# Minibinder contacts on phosphoribulokinase

A lone tryptophan sits on a loop beside an arginine-rich helical surface of phosphoribulokinase from Synechococcales, the target of this 65-residue minibinder. All structures and binding effects described here come from computation, and none from measurement.

Target sequence: MDSQLERRFVQPLLAQLQLLGRRGQRAVLALNGPVGAGKSTMARVLQQRAAGLGLGLAVASIDDFYLPWEQRQRALEGNPFGVSRVPPGCHDVALALDCLDAWQAGGALRLPRFDKTLRGGLGDRSAEELVEAEVLLLEGWLLGCRSLGRESLATIQPPAGLNQEELAWLPHWDLALEAYQPLWQRCAKLWLLRPQSWQSPRRWRLQAEAKQRRRGEAWLPASELDRVVRASLCSLPPSLYQNPLLELASGYAVLDSRRRWIDGSWIGGSCVSSET

Starting binder: MSRFEEILDKLVFRFVDEDLDGDDFDDDIDLEEFVRKKLPEFGYDDVTDEEIRELPRQMQRIIFF

Residues numbered up to 65 belong to the binder, and all higher numbers to the target. At the start, binder helix 1 lays Phe13 and Val16 against the target helix around Leu206, while Asp9, Asp17 and Asp19 pair with arginines. A loop and helix 3 add further contacts. Each design is compared with the reference, the best design up to that point, which is initially the starting binder.

## Helix 3 and the loop

The design containing D23E and I62T is predicted to bind the target more loosely. Ile62, in helix 3, packs against the target's Ala222 and Asp226. The smaller, polar threonine keeps the backbone hydrogen bond to Arg202 but gives up that packing. Loop position 23 has no lasting contact with either acid, so the lost packing is the likelier cause. Neither swap is kept.

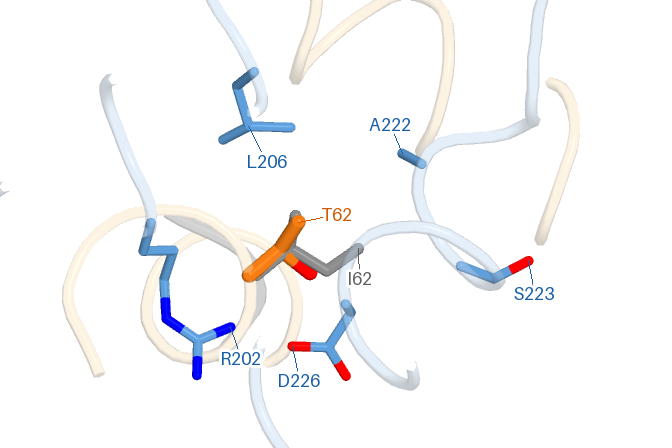
I62T near target Arg202, Ala222 and Asp226, with the old side chain in gray, the new one in orange and target residues in blue. The close-ups each come from a single predicted structure, whose polar contacts are dashed; a bond that most other predictions lack is treated as absent in the text.

## The middle of the interface

Introducing F13Y, G22A and F25W is expected to raise binding greatly. Like phenylalanine, Tyr13 lies against the target's Glu209, Ala210 and Arg213. It leaves Leu206 and Leu225, but reaches Trp219 and hydrogen-bonds to the backbone of Leu220, a good use for a ring with a polar tip.

In the loop, Phe25 rests only on Arg203, whereas the broader Trp25 also covers Gln207 and Arg258 and makes a backbone hydrogen bond to the latter. Ala22 has no stable contact. The aromatic swaps plausibly drive the gain, though neither is tested alone. This design becomes the reference.

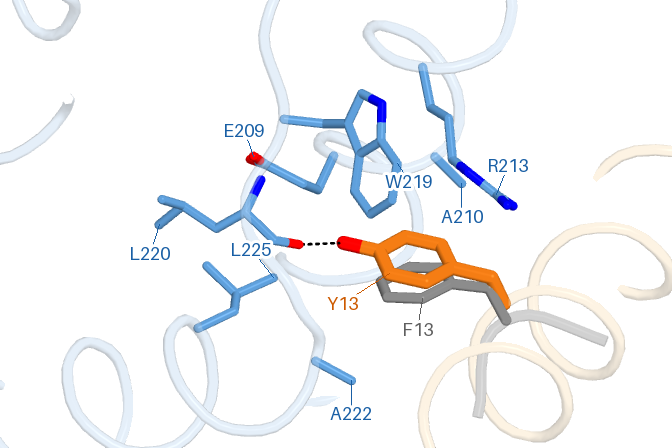
F13Y among target Glu209, Ala210, Arg213, Trp219 and Leu220.

With M1P, V16T and F64L, the binder's modelled hold on the target loosens. Thr16 keeps valine's contacts with Leu206 and Gln207 and adds Ala210, but brings a hydroxyl to a largely nonpolar spot. In helix 3, Phe64 packs on Arg203, which leucine only grazes. Pro1 loses methionine's faint touch on Pro221. Positions 16 and 64 could each account for the drop, and the reference stands.

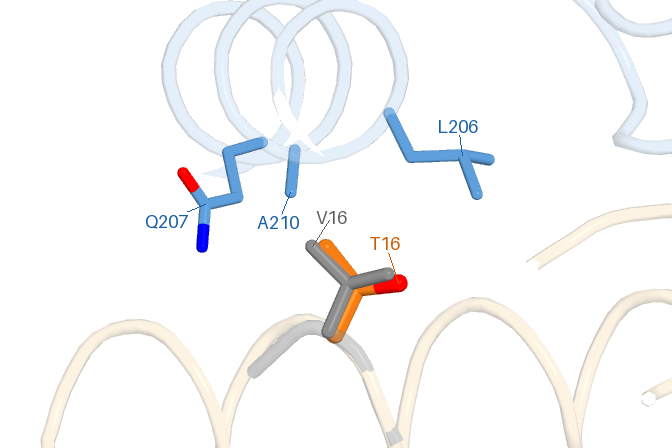
V16T beside target Leu206, Gln207 and Ala210.

## The loop and the target's arginines

Swapped into the reference, D17E, L20E and D27E sharply impair predicted binding. Asp17, in helix 1, has a salt bridge and a backbone hydrogen bond to the target's Arg214, while Glu17 merely packs there. Glu20 trades leucine's broad packing on Ala210, Lys211 and Arg214 for a salt bridge to Lys211, still touching Gln207.

Asp27 pairs with Arg203 and Arg258 and hydrogen-bonds to Ser257, and the longer glutamate loses all of this. That suggests reach matters as well as charge in this loop arrangement. The swaps are dropped.

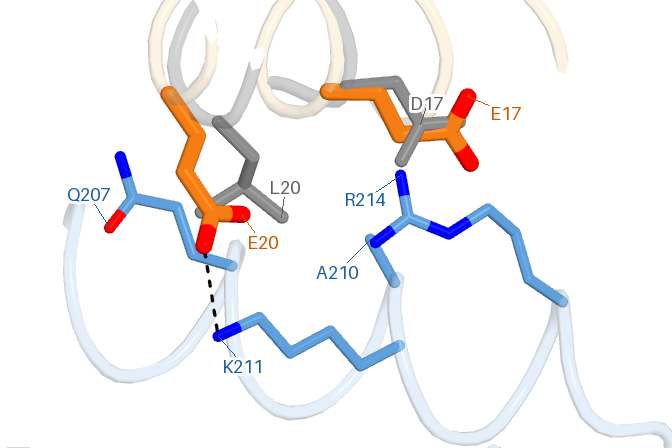
L20E and D17E near target Gln207, Lys211 and Arg214, with the old binder laid onto the new pose.

The design carrying D26S and F64Y binds more loosely in the prediction. Asp26 makes a backbone hydrogen bond to the target's Arg203. Serine loses it and also removes a negative charge near a basic surface. Tyr64 gives up phenylalanine's packing on Arg203 and only brushes Arg202. Both changes loosen contact with the same arginine, which may explain the result. The reference stays.

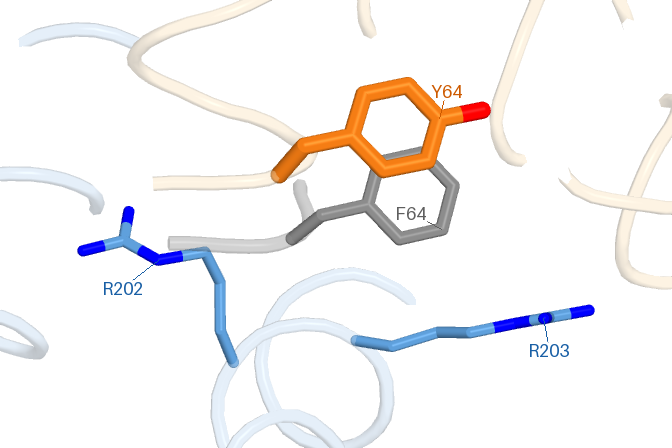
F64Y beside target Arg202 and Arg203.

Introducing D9S, L20E and D24E is predicted to raise binding. In helix 1, Ser9 keeps aspartate's hydrogen bond to the backbone of Ala222 and packs on Trp219 instead of Pro221. Nearby, the binder's Glu5 gains contacts with Pro221 and Ala222.

Glu20 again gives up leucine's packing, but this time forms a salt bridge to Arg214 and backbone hydrogen bonds to Arg203 and Gln207. Glu24 loses aspartate's salt bridges to Arg258 and Arg260, so the gains elsewhere apparently outweigh that cost. Since L20E also appears in a much weaker design, its effect may depend on the swaps around it. All three enter the reference.

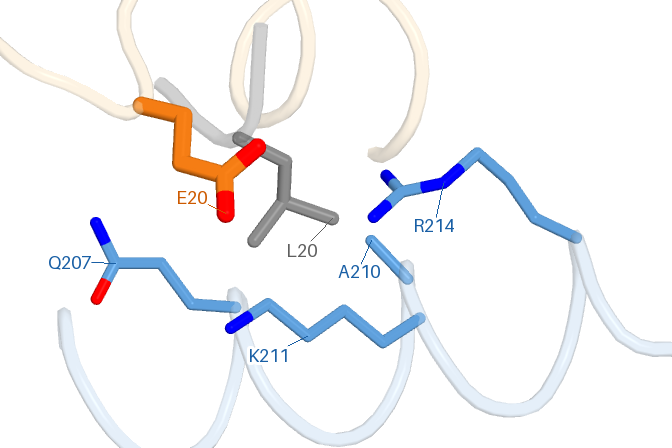
L20E near target Gln207, Ala210, Lys211 and Arg214.

With E5N, E20K and D23E, the computed hold loosens. Glu5 packs on the target's Pro221 and hydrogen-bonds to Ala222 and Ser223, whereas the shorter asparagine scarcely reaches Ser223. Lys20 reverses a charge near Arg214 and loses both the salt bridge and the backbone hydrogen bonds.

Glu23 keeps its backbone bonds to Arg203 and Ser257 and pairs with Arg258 and Arg260, although it also approaches the like-charged Asp256. Positions 5 and 20 are the more probable culprits, and nothing is carried forward.

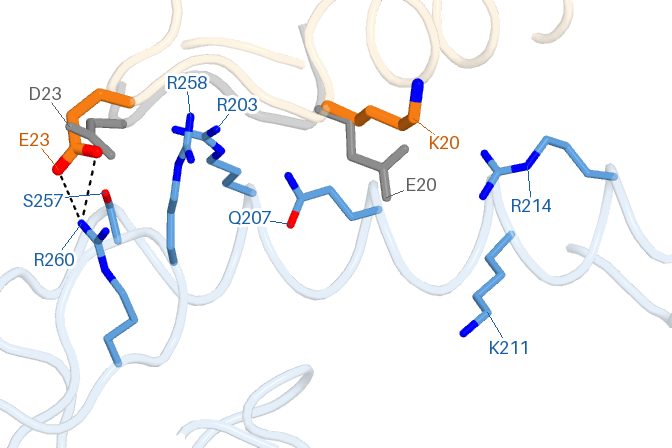
D23E and E20K near target Arg203, Gln207, Arg214, Arg258 and Arg260.

## Along helix 1 and into the loop

Added to the reference, K10R, V12I and R61M impair modelled binding. Lys10 hardly meets the target's Arg213, but arginine brings its positive charge close to it. Ile12 packs on Ala222 just as valine does. In helix 3, Met61 cannot replace the salt bridge from Arg61 to Asp226. Added repulsion and a lost charge pair are both reasonable explanations. The reference is unchanged.

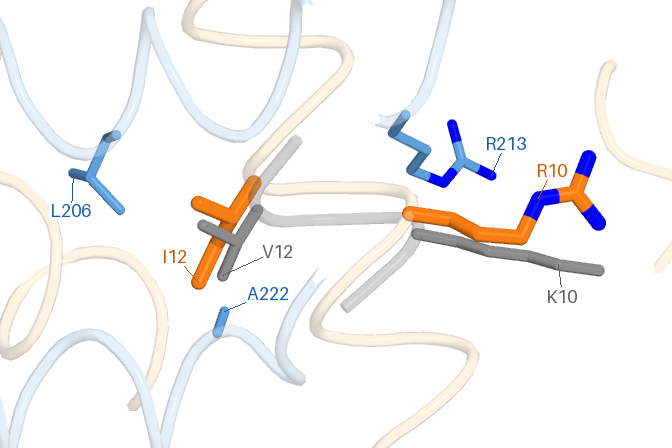
V12I and K10R near target Leu206, Arg213 and Ala222.

The design containing L8F, A22E and E24A is expected to bind more loosely. Phe8 gains packing on Ala222, where leucine only skims Ser223. In the loop, Glu22 loses alanine's backbone hydrogen bond to Arg203, and Ala24 loses a marginal contact with it. Backbone bonds from the binder's Glu20 and Asp23 also disappear, suggesting that the loop sits less well. These swaps are set aside.

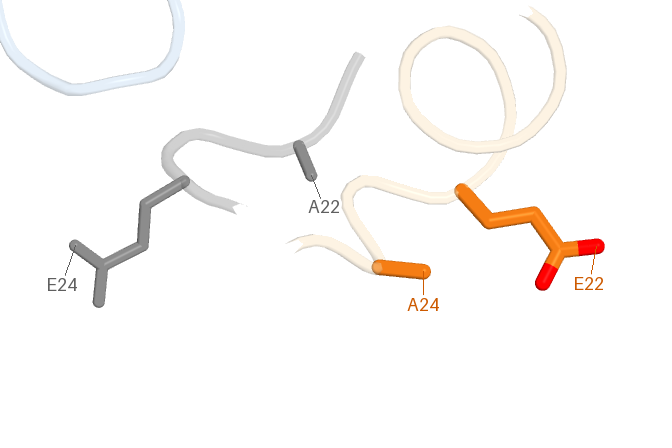
A22E and E24A, with the old binder laid onto the new pose and no target residue close enough to draw.

Introducing Y13W, A22V and I63N lowers predicted binding severely. The binder can no longer be placed with confidence, so its new contacts are unknown. Tryptophan may be too bulky for the site of Tyr13, and it lacks the hydroxyl suited to the target's Leu220 backbone. Branched Val22 could disturb the loop's bond to Arg203. Ile63 has little contact with the target, but a polar replacement might unsettle helix 3. The causes cannot be separated, and the reference stands.

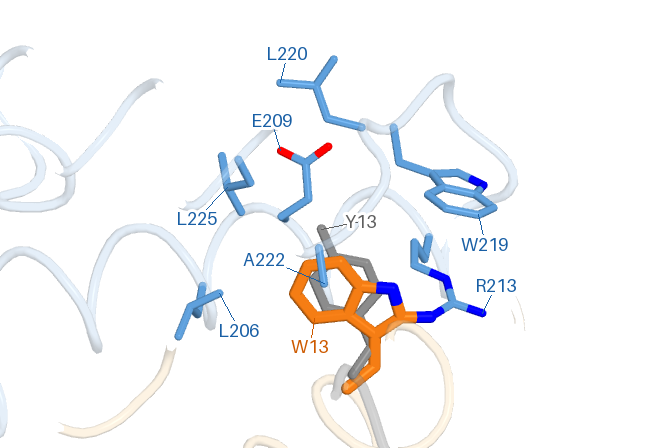
Y13W with target Glu209, Arg213, Trp219 and Leu220.

With E5K, L8I and D17R, the predicted hold loosens greatly. Lys5 loses glutamate's contacts with Pro221, Ala222 and Ser223 and comes near the target's Arg227. Arg17 still packs on Arg214, but now faces it with a like charge in place of a salt bridge. Ile8 loses only a faint contact. Charge reversal against this basic surface probably does most of the damage, and none of the swaps is kept.

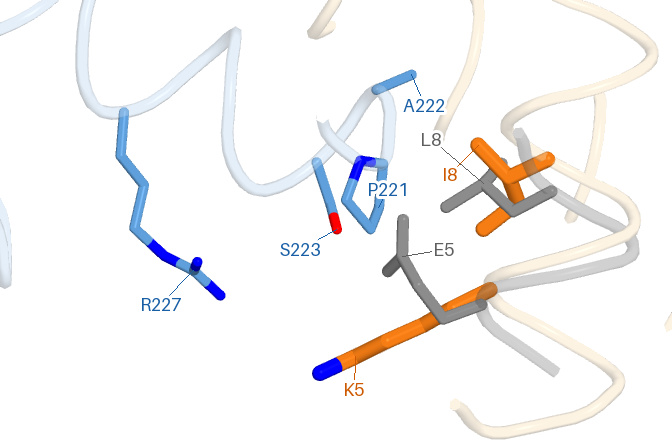
E5K and L8I near target Pro221, Ala222, Ser223 and Arg227.

## The C-terminus and the charged rim

Swapped into the reference, D19N and F65Q boost computed binding. At the end of helix 1, position 19 only grazes Arg203 with either side chain. The terminal Phe65 packs on Gly161, Arg202 and Arg230, while glutamine just brushes the arginines. The binder's Trp25 gains packing on Gln207, but the contacts do not readily explain the improvement. Both swaps join the reference.

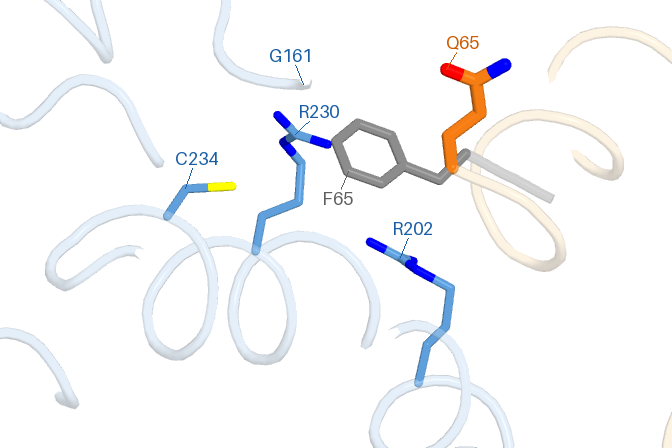
F65Q near target Gly161, Arg202 and Arg230.

The design with D17E and D23E is predicted to bind about as tightly as the reference. Glu17 preserves the salt bridge to the target's Arg214. Glu23 preserves those to Arg258 and Arg260, along with the backbone bonds to Arg203 and Ser257. Either acid appears to serve here, so D17E and D23E may not be what weakened the earlier designs containing them. The reference keeps its aspartates.

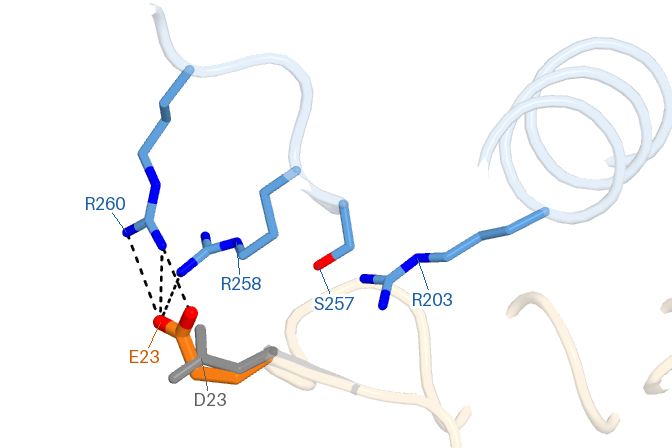
D23E beside target Arg203, Ser257, Arg258 and Arg260.

Introducing K10D, D17E and R61K is expected to leave binding essentially intact. Asp10 turns a marginal contact with Arg213 into a salt bridge, while Glu17 and Lys61 maintain the pairings with Arg214 and Asp226. The binder's Trp25 loses packing on Leu206. The added salt bridge brings no net gain in this combination, and the reference stays.

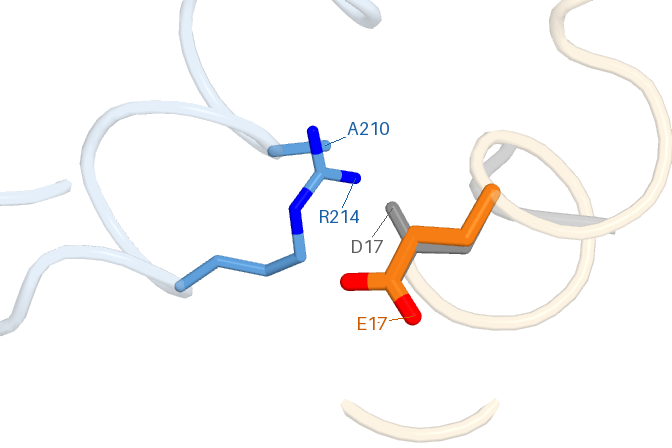
D17E beside target Ala210 and Arg214.

With D17T, E20V and I63A, the modelled hold loosens greatly. Thr17 still packs on Arg214 and hydrogen-bonds to it, and Val20 packs on Gln207 and keeps its backbone bond there. Neither is charged, however, so Arg214 loses its acidic partners, which is the likely main cost. Val20 also loses the backbone bond to Arg203. Ala63, like isoleucine, has little contact with the target. The swaps are discarded.

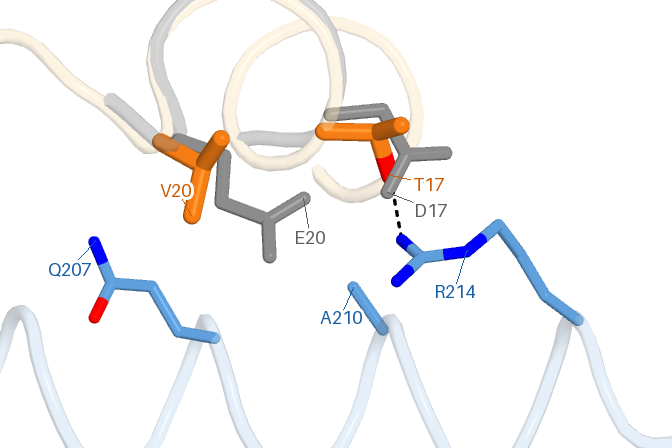
E20V and D17T near target Gln207, Ala210 and Arg214.

## The interface as a whole

The best design overall carries D9S, F13Y, D19N, L20E, G22A, D24E, F25W and F65Q. It is predicted to bind far better than the starting binder, with a confidently modelled interface.

Final binder: MSRFEEILSKLVYRFVDENEDADEWDDDIDLEEFVRKKLPEFGYDDVTDEEIRELPRQMQRIIFQ

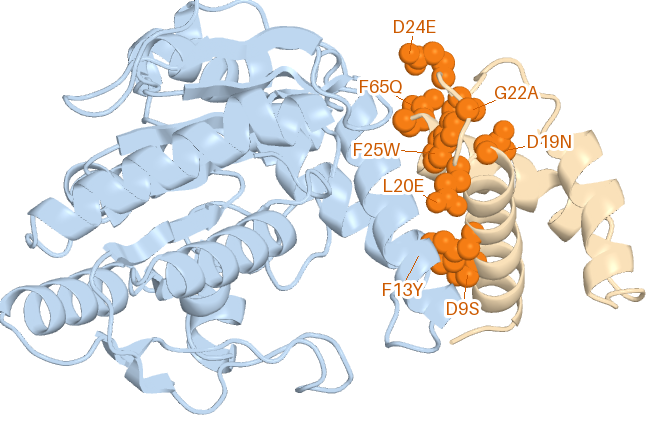
The final complex, with the target in pale blue, the binder in pale orange and side chains that differ from the start as orange spheres.

Because the swaps come in groups, preferences at single positions are inferences. The predictions favor an aromatic center: Tyr13 against the target's Trp219 and bonded to the Leu220 backbone, and Trp25 across Arg203, Leu206 and Gln207. Nonpolar Val12, Val16 and Ile62 supply packing around Ala222 and Leu206, while Glu5 and a small, polar Ser9 hydrogen-bond to the backbone at Ala222.

Around that center, the models favor complementary charge. Acids at binder positions 17 and 20 serve Arg214, an acid at 23 serves Arg258 and Arg260, and arginine or lysine at 61 serves Asp226. Aspartate and glutamate both appear acceptable at 17 and 23. The predictions argue against positive charge at 5, 17 or 20, against neutralizing 17 and 20 together, and against threonine at 16 or 62. Tryptophan at 13, glutamate at 27 and bulkier residues at 22 also appear only in designs predicted to be weaker.